# A minibinder for Corynebacterium thiosulfate sulfurtransferase

The target is thiosulfate sulfurtransferase from Corynebacterium.

Target sequence: MVVYDNQRGLYAARAWWVLKWAGVQDVVILDGGQQAWEAAGHETLGGPGNPHGYSTIKPDLGHMPTATIEDVRAHKGILIDARESSRFGGRKERLDLKAGHIPGAVNVPSRDLLTEEGLFKSPEEIREIFAGVGVHSADDVIIYSGSGNHSAQAIIAMNIAGLGTPRHYIGGWSQWSANPKNPVER

Starting binder: SLRVFIYPYEEDGEDKVLVEFRPKNEEEKKYAEEAVELLAQMAGKKAFEVFTKGGRIYVRFSFKDH

Predicted starting complex, target first:
Amino acid sequence: MVVYDNQRGLYAARAWWVLKWAGVQDVVILDGGQQAWEAAGHETLGGPGNPHGYSTIKPDLGHMPTATIEDVRAHKGILIDARESSRFGGRKERLDLKAGHIPGAVNVPSRDLLTEEGLFKSPEEIREIFAGVGVHSADDVIIYSGSGNHSAQAIIAMNIAGLGTPRHYIGGWSQWSANPKNPVER
Amino acid sequence: SLRVFIYPYEEDGEDKVLVEFRPKNEEEKKYAEEAVELLAQMAGKKAFEVFTKGGRIYVRFSFKDH
């Protein structure tokens, strides 16, 4: 599986998670080169496709484990922050109201799960990284990031490594930091 | 079960993601259409398009707006 540490790689991971959450079990991320070009055909962007705003369609959701903000507040297990270490430590704060991380979280930046070439590391290497923060399985684990992109990428890595699927706090740091009553840690 | 492929790629310096649904029957096609609506909701303000080709359903996201 090819994964990029750029916007397309992160968004592909988010799309993967959303589709799995909707109950699509057979979802694969592939290198998009020739196949994507051929699949798209030679269409221009002005075709009959339409953006949909919000829809009343109610798909069969809940096929991936999730956590609410209340679940995070009450959580006694391991809480993983998949953001870059500078954001976790509170050294880089441009868009969010507060700097730092959710109290008690451990940091496993999703970028650390990739090679320099932007591919996922081996299952053994991924397991070693998670073991380094005390994570030996996804059992009783909640993971978050800023708004669900980096955490989706880390969830894929855990799946590759045979660690299982942790609960995803999708609202992430964006939701947590927006409420002045939520404590923060640096 | 419904099989889906996600292709991150670059075109003319622009990041894109193509999602390809390969339904095998009418039941899977209806499920794919529901999943397409979920992806459209996920897109927010990002440009996207939906099209069909050869019995497959495609969603393409473009990231030209930052």

All structures here are computer models, and every effect on binding is predicted from them rather than measured.

## The first strand and the helix

We begin with Ile6Trp in the binder's first strand, and predicted affinity is far lower. Ile6 nestles among target Ala12, Ala15, Trp16, Val27 and Ile29, while its backbone pairs with target Val28 and Leu30. With tryptophan, no reliable complex emerges, probably because the ring overfills this pocket. The starting binder remains our working design.

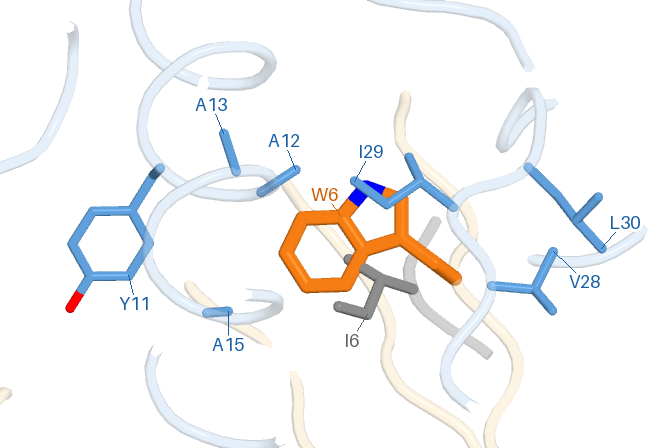
Ile6Trp laid onto the earlier pose near target Ala12, Ala15 and Ile29, with the old side chain gray, the new one orange and target residues blue. In every panel, a dashed line is a polar contact in that particular model; only those that persist from model to model count as bonds in the text.

Next comes Lys30Glu/Met42Glu/Ala43Met, on the helix, and the modelled interface improves. Met42 rested against target Arg14, Ala15 and Val18; glutamate forms a salt bridge with that arginine and lies against target Val18 and Trp21. Met43 reaches target Tyr11, Arg14 and Ala15, where alanine had no steady contact. Position 30 stays clear of the target. Charge pairing beside new hydrophobic packing plausibly explains the gain, though we cannot separate the edits. All three enter the working design.

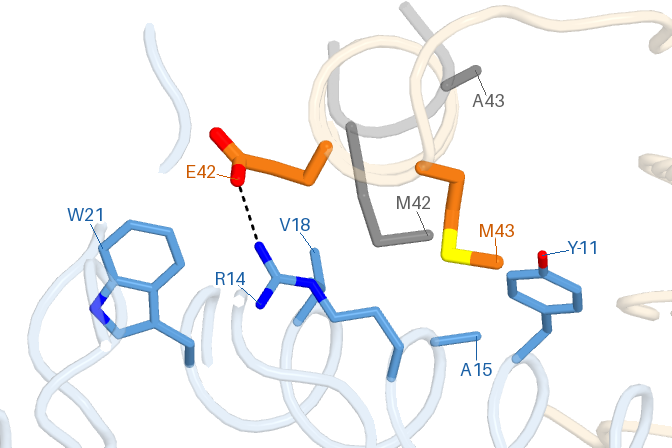
Met42Glu and Ala43Met beside target Tyr11, Arg14, Ala15, Val18 and Trp21.

## Along the sheet

Pro8Phe/Glu10Val/Glu30Lys is computed to be unfavorable. Pro8 sits against target Arg8, Ala12 and Ile29. Phenylalanine keeps these neighbors and adds backbone hydrogen bonds to target Leu30 and Gly32, but binder Asp15 loses its salt bridge to target Arg8. Positions 10 and 30 make little or no contact. The ring may disturb the arginine's surroundings, and we leave this variant behind.

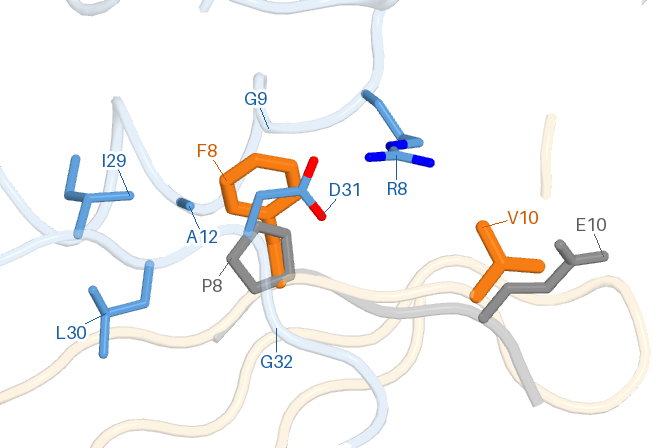
Pro8Phe and Glu10Val near target Arg8, Ala12, Ile29 and Leu30.

With Ile6Pro/Tyr9Ile/Glu30Lys, the modelled interface deteriorates sharply. Binder Tyr9 had touched target Gly33, but now the binder finds no dependable placement. Pro6 is the natural suspect, since proline lacks the backbone NH needed for strand pairing, although it is not tested alone. The working design stands.

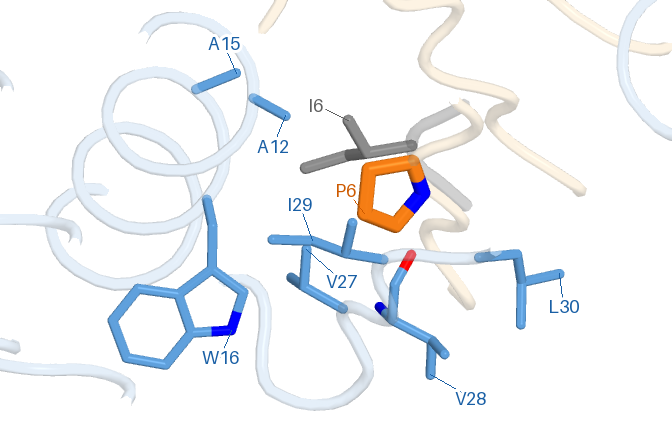
Ile6Pro laid onto the earlier pose beside target Val28, Ile29 and Leu30.

Tyr7Leu/Pro8Tyr/Asp15Glu is predicted to be highly damaging. The binder shifts: position 7 trades target Leu30 and Ala36 for Gly33 and Trp37, and position 8 loses target Ile29. Glu15 touches target Tyr11 instead of pairing with Arg8, and binder Glu42 loses its salt bridge too. With the whole pose moving, no single edit can be blamed, and none is kept.

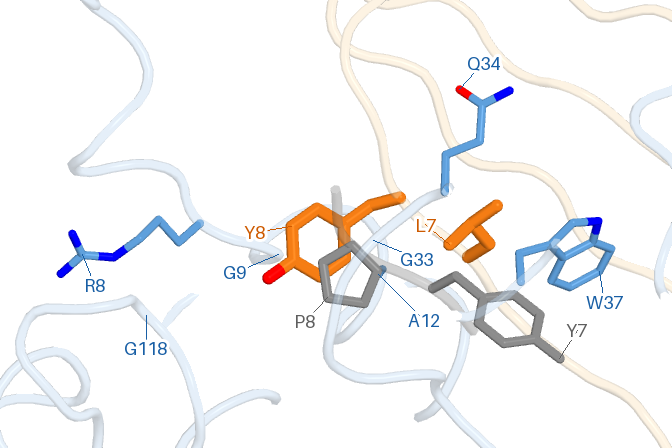
Tyr7Leu and Pro8Tyr near target Arg8, Ala12, Gly33 and Trp37.

For Ile6Met/Leu18Phe/Phe63His, predicted affinity is much lower. Met6 preserves the backbone pairing but loses target Ile29. Phe18 packs against target Ala36 and Trp37, where leucine only grazed Ala36, and His63 adds hydrogen bonds to target Tyr11 and Asn149. Perhaps these additions cannot offset a poorer fit at position 6, where branched isoleucine gives way to a flexible chain. We set the variant aside.

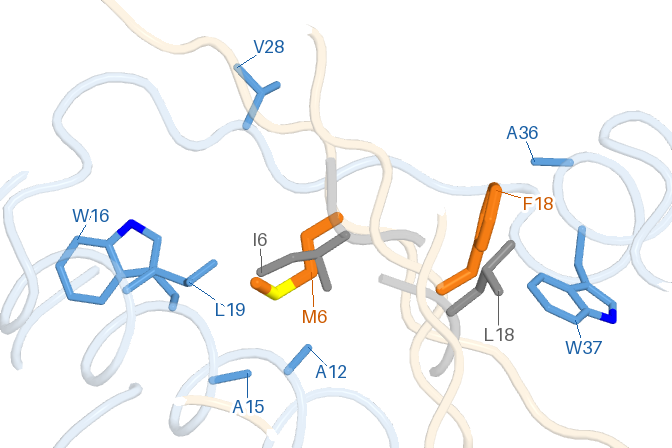
Ile6Met and Leu18Phe near target Ala12, Trp16, Ala36 and Trp37.

## The chain ends and the helix

The single edit Asp65Lys, in the binder's tail, is predicted to be advantageous. Aspartate had no steady partner, and lysine lies near target Arg8, a like charge that should repel it. Elsewhere, binder Asp15 gains contact with target Tyr11, and binder Phe51 with target His42. The lysine's own contacts do not explain the gain, but it joins the working design.

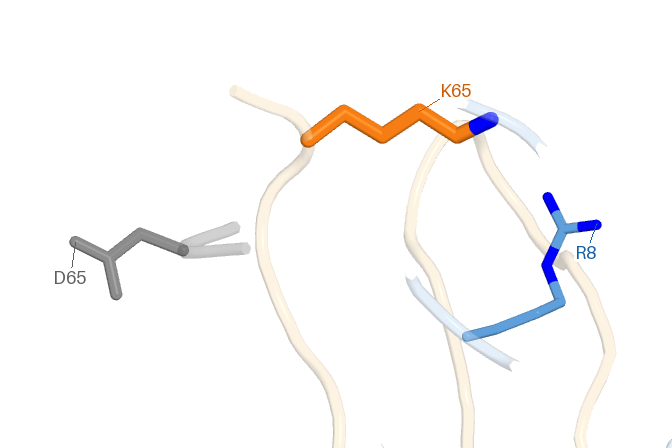
Asp65Lys near target Arg8, with the old binder laid onto the new pose.

Arg3Tyr/Glu10Asp/Glu42Leu is computed to be strongly unfavorable. In the current model, binder Arg3, Glu10 and Glu42 form salt bridges with target Asp26, Arg8 and Arg14, respectively. The variant removes two of those charged side chains, shortens the other, and yields no trustworthy complex. Lost charge pairing is a plausible cause, and the edits are dropped.

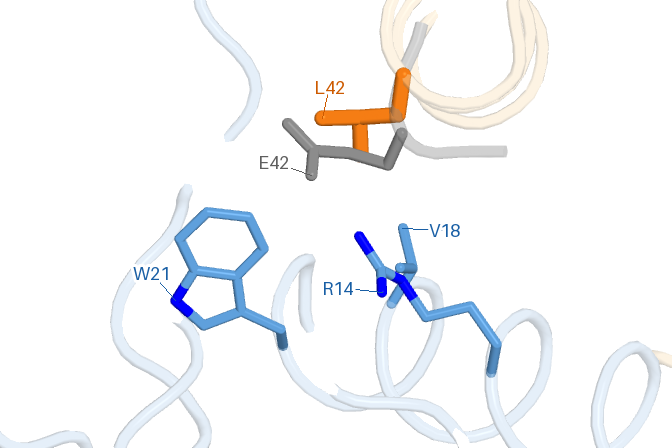
Glu42Leu laid onto the earlier pose beside target Arg14, Val18 and Trp21.

With Tyr31Leu/Glu33Phe/Ala35Leu, predicted affinity is higher. Tyr31 hydrogen-bonded to the backbone of target Ala22; leucine instead meets target Ile57 and Pro59. Phe33 finds target His52, where glutamate had no steady contact. Ala35 only brushed target Leu19, whereas Leu35 reaches Leu19, Val24 and Pro59. Together they appear to bury more nonpolar surface between the binder's helix and the target, and all three are carried forward.

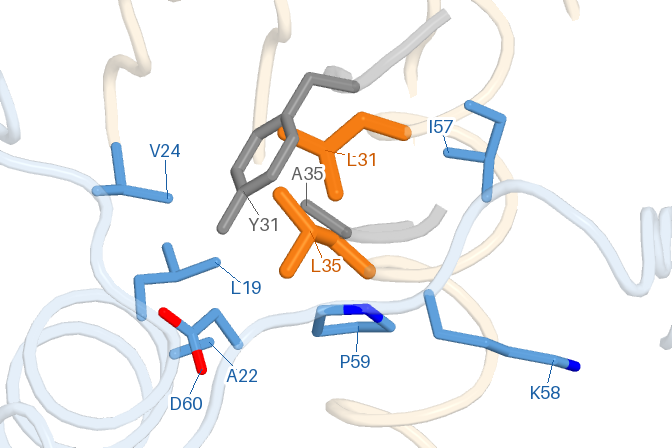
Tyr31Leu and Ala35Leu among target Leu19, Ala22, Val24, Ile57 and Pro59.

## Around the strands and helix face

Glu10Gln/Lys53Arg/Lys65Asn is predicted to be tolerated, with no clear gain. Arg53 adds a hydrogen bond to the backbone of target Ala40, position 10 still only skims the target, and Asn65 has no steady partner. Lysine therefore seems dispensable at 65, and shedding the aspartate may have been what mattered earlier. The working design is unchanged.

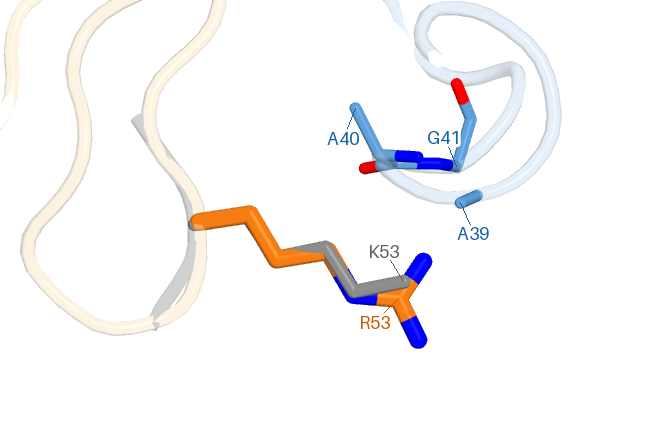
Lys53Arg beside target Ala39, Ala40 and Gly41.

The modelled interface deteriorates badly with Phe5Tyr/Pro8Arg/Leu31Gly. Tyr5 keeps target Val28 but loses Leu30. Arg8 in the binder gains a salt bridge to target Asp31 while giving up target Arg8 and Ile29. Gly31 abandons target Ile57 and Pro59, and glycine also tends to destabilize helices. The lost packing probably outweighs the new charge pair, and nothing is retained.

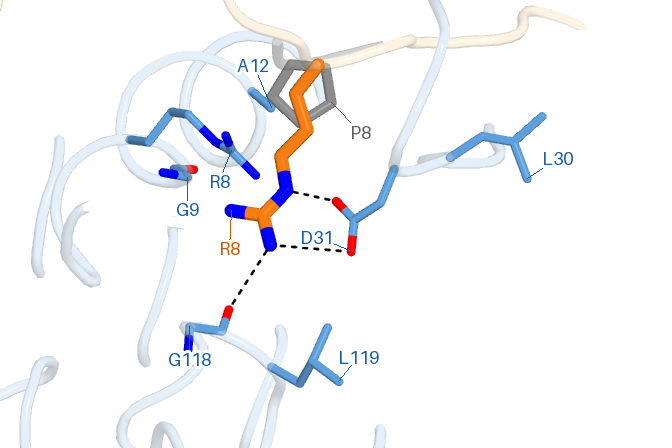
Pro8Arg near target Arg8, Ala12, Leu30 and Asp31.

Phe5His/Pro8Ala/Gln41Arg leaves predicted affinity about the same. His5 covers target Val28 and Leu30 as phenylalanine did. Ala8 retains only target Arg8, and position 41 stays off the interface. Each large residue at 8 came with a setback, so smallness may matter more there than proline itself. We stay with the working design.

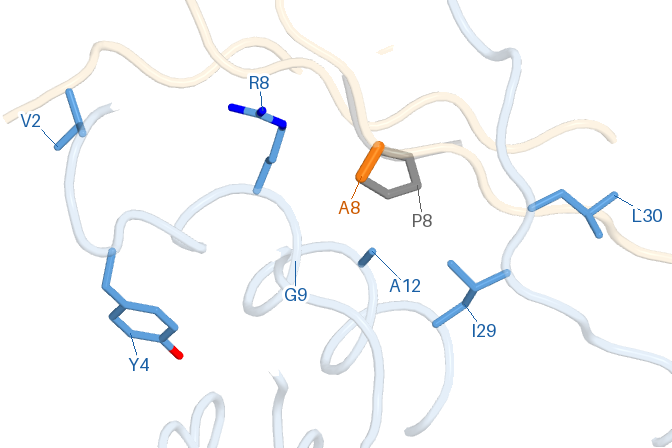
Pro8Ala near target Arg8, Ala12 and Ile29.

Glu11Asp/Glu34Asp/Thr52Ile is computed to be roughly neutral. The shorter Asp34 still touches target Pro59 but loses the salt bridge to target Lys58, suggesting that this pair contributes little. Asp11 and Ile52 just graze target Gln34 and Glu43. These edits are not adopted.

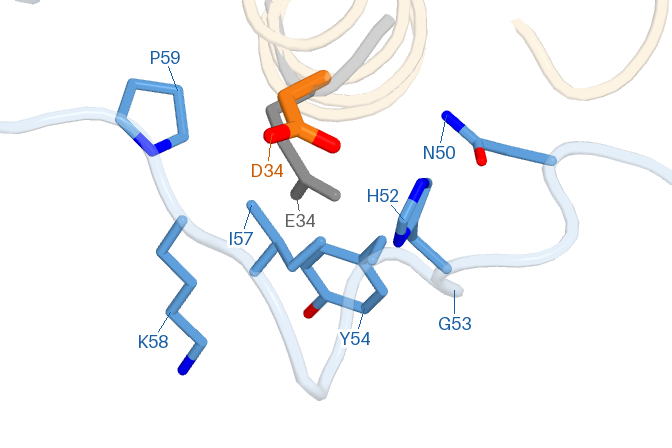
Glu34Asp near target Ile57, Lys58 and Pro59.

For Glu10Ile/Glu34Asp/Leu38Met, predicted affinity is lower. Ile10 now leans on target Arg8, and Asp34 again lacks its salt bridge. Met38 holds target Val18 but lets go of Pro59, while binder Leu31 loses target Ile57. Since Asp34 was just tolerated, suspicion falls on the other two edits, perhaps through looser helix packing. The working design stays.

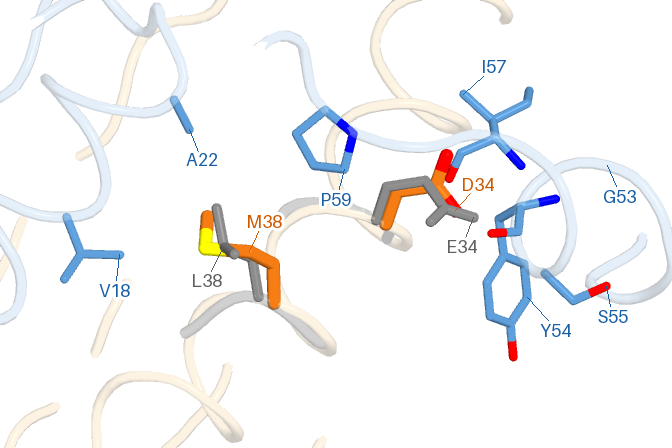
Glu34Asp and Leu38Met near target Val18, Ile57 and Pro59.

## The third and fourth strands

Phe51Tyr makes no appreciable difference to predicted affinity. Phenylalanine touches target His42, and tyrosine also reaches target Trp37 and Glu43, while binder Leu35 loses target Val24. This site seems to accept a hydroxyl without rewarding it, so phenylalanine stays.

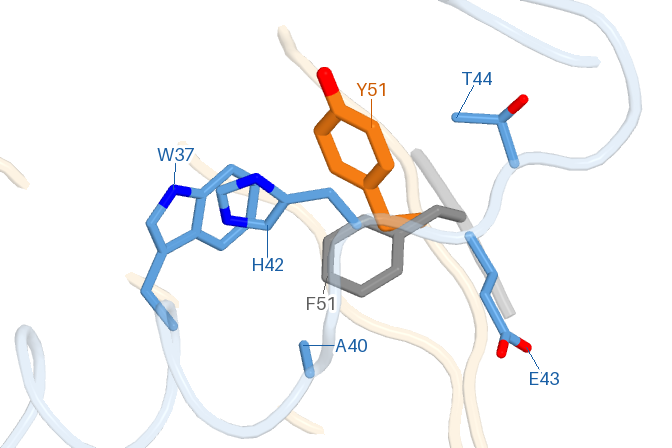
Phe51Tyr beside target Trp37, His42 and Glu43.

Phe63Val is predicted to be tolerated, without benefit. Valine keeps the contact with target Tyr11 and adds target Gln7, so an aromatic ring appears unnecessary here. The working design keeps Phe63.

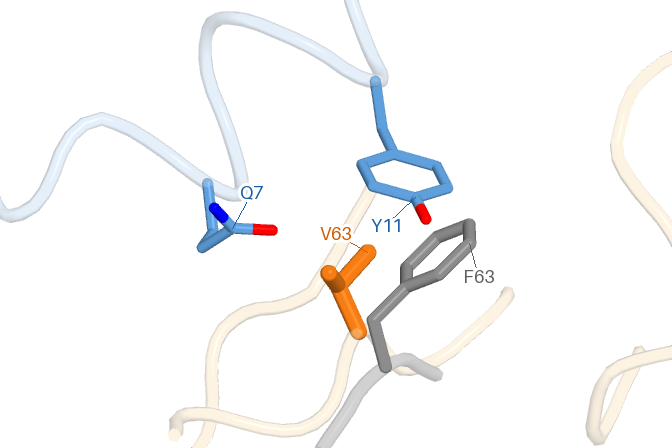
Phe63Val beside target Gln7 and Tyr11.

## The interface as a whole

The best design carries Lys30Glu/Tyr31Leu/Glu33Phe/Ala35Leu/Met42Glu/Ala43Met/Asp65Lys. Its predicted affinity is far higher than the starting binder's, and its interface is modelled with confidence.

Final binder: SLRVFIYPYEEDGEDKVLVEFRPKNEEEKELAFELVELLAQEMGKKAFEVFTKGGRIYVRFSFKKH

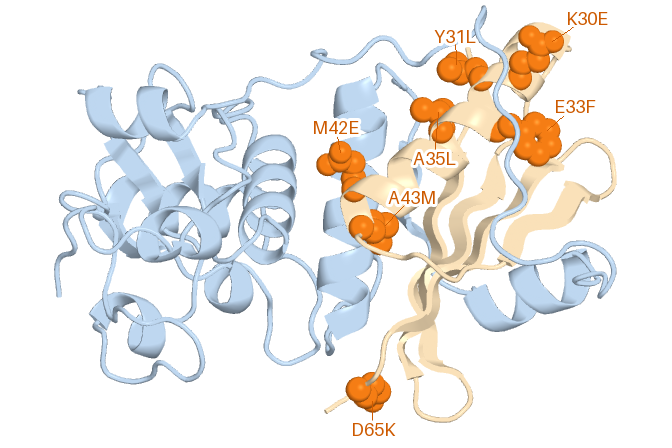
The final complex, with the target pale blue, the binder pale orange and side chains that differ from the start as orange spheres.

The predictions favor a binder strand whose Val4 and Ile6 pair through their backbones with target Asp26, Val28 and Leu30. They favor isoleucine in the pocket at binder position 6, a ring at 5, and a small residue at 8.

On the binder's helix, they favor leucines at 31, 35, 38 and 39, covering target Val18, Leu19, Val24, Ile57 and Pro59, with Phe33 against target His52 and Met43 against target Tyr11. Charged partners are best retained: binder Arg3 by target Asp26, Asp15 by target Arg8, and Glu42 by target Arg14, though that last salt bridge is absent from the final model. Lysine at 65 is preferred to aspartate, while 51 and 63 allow some latitude.

The models argue against tryptophan at 6 and, from combined edits only, against proline or methionine there, large residues at 8, and stripping away the helix's nonpolar packing. Added contacts alone do not reliably raise predicted affinity.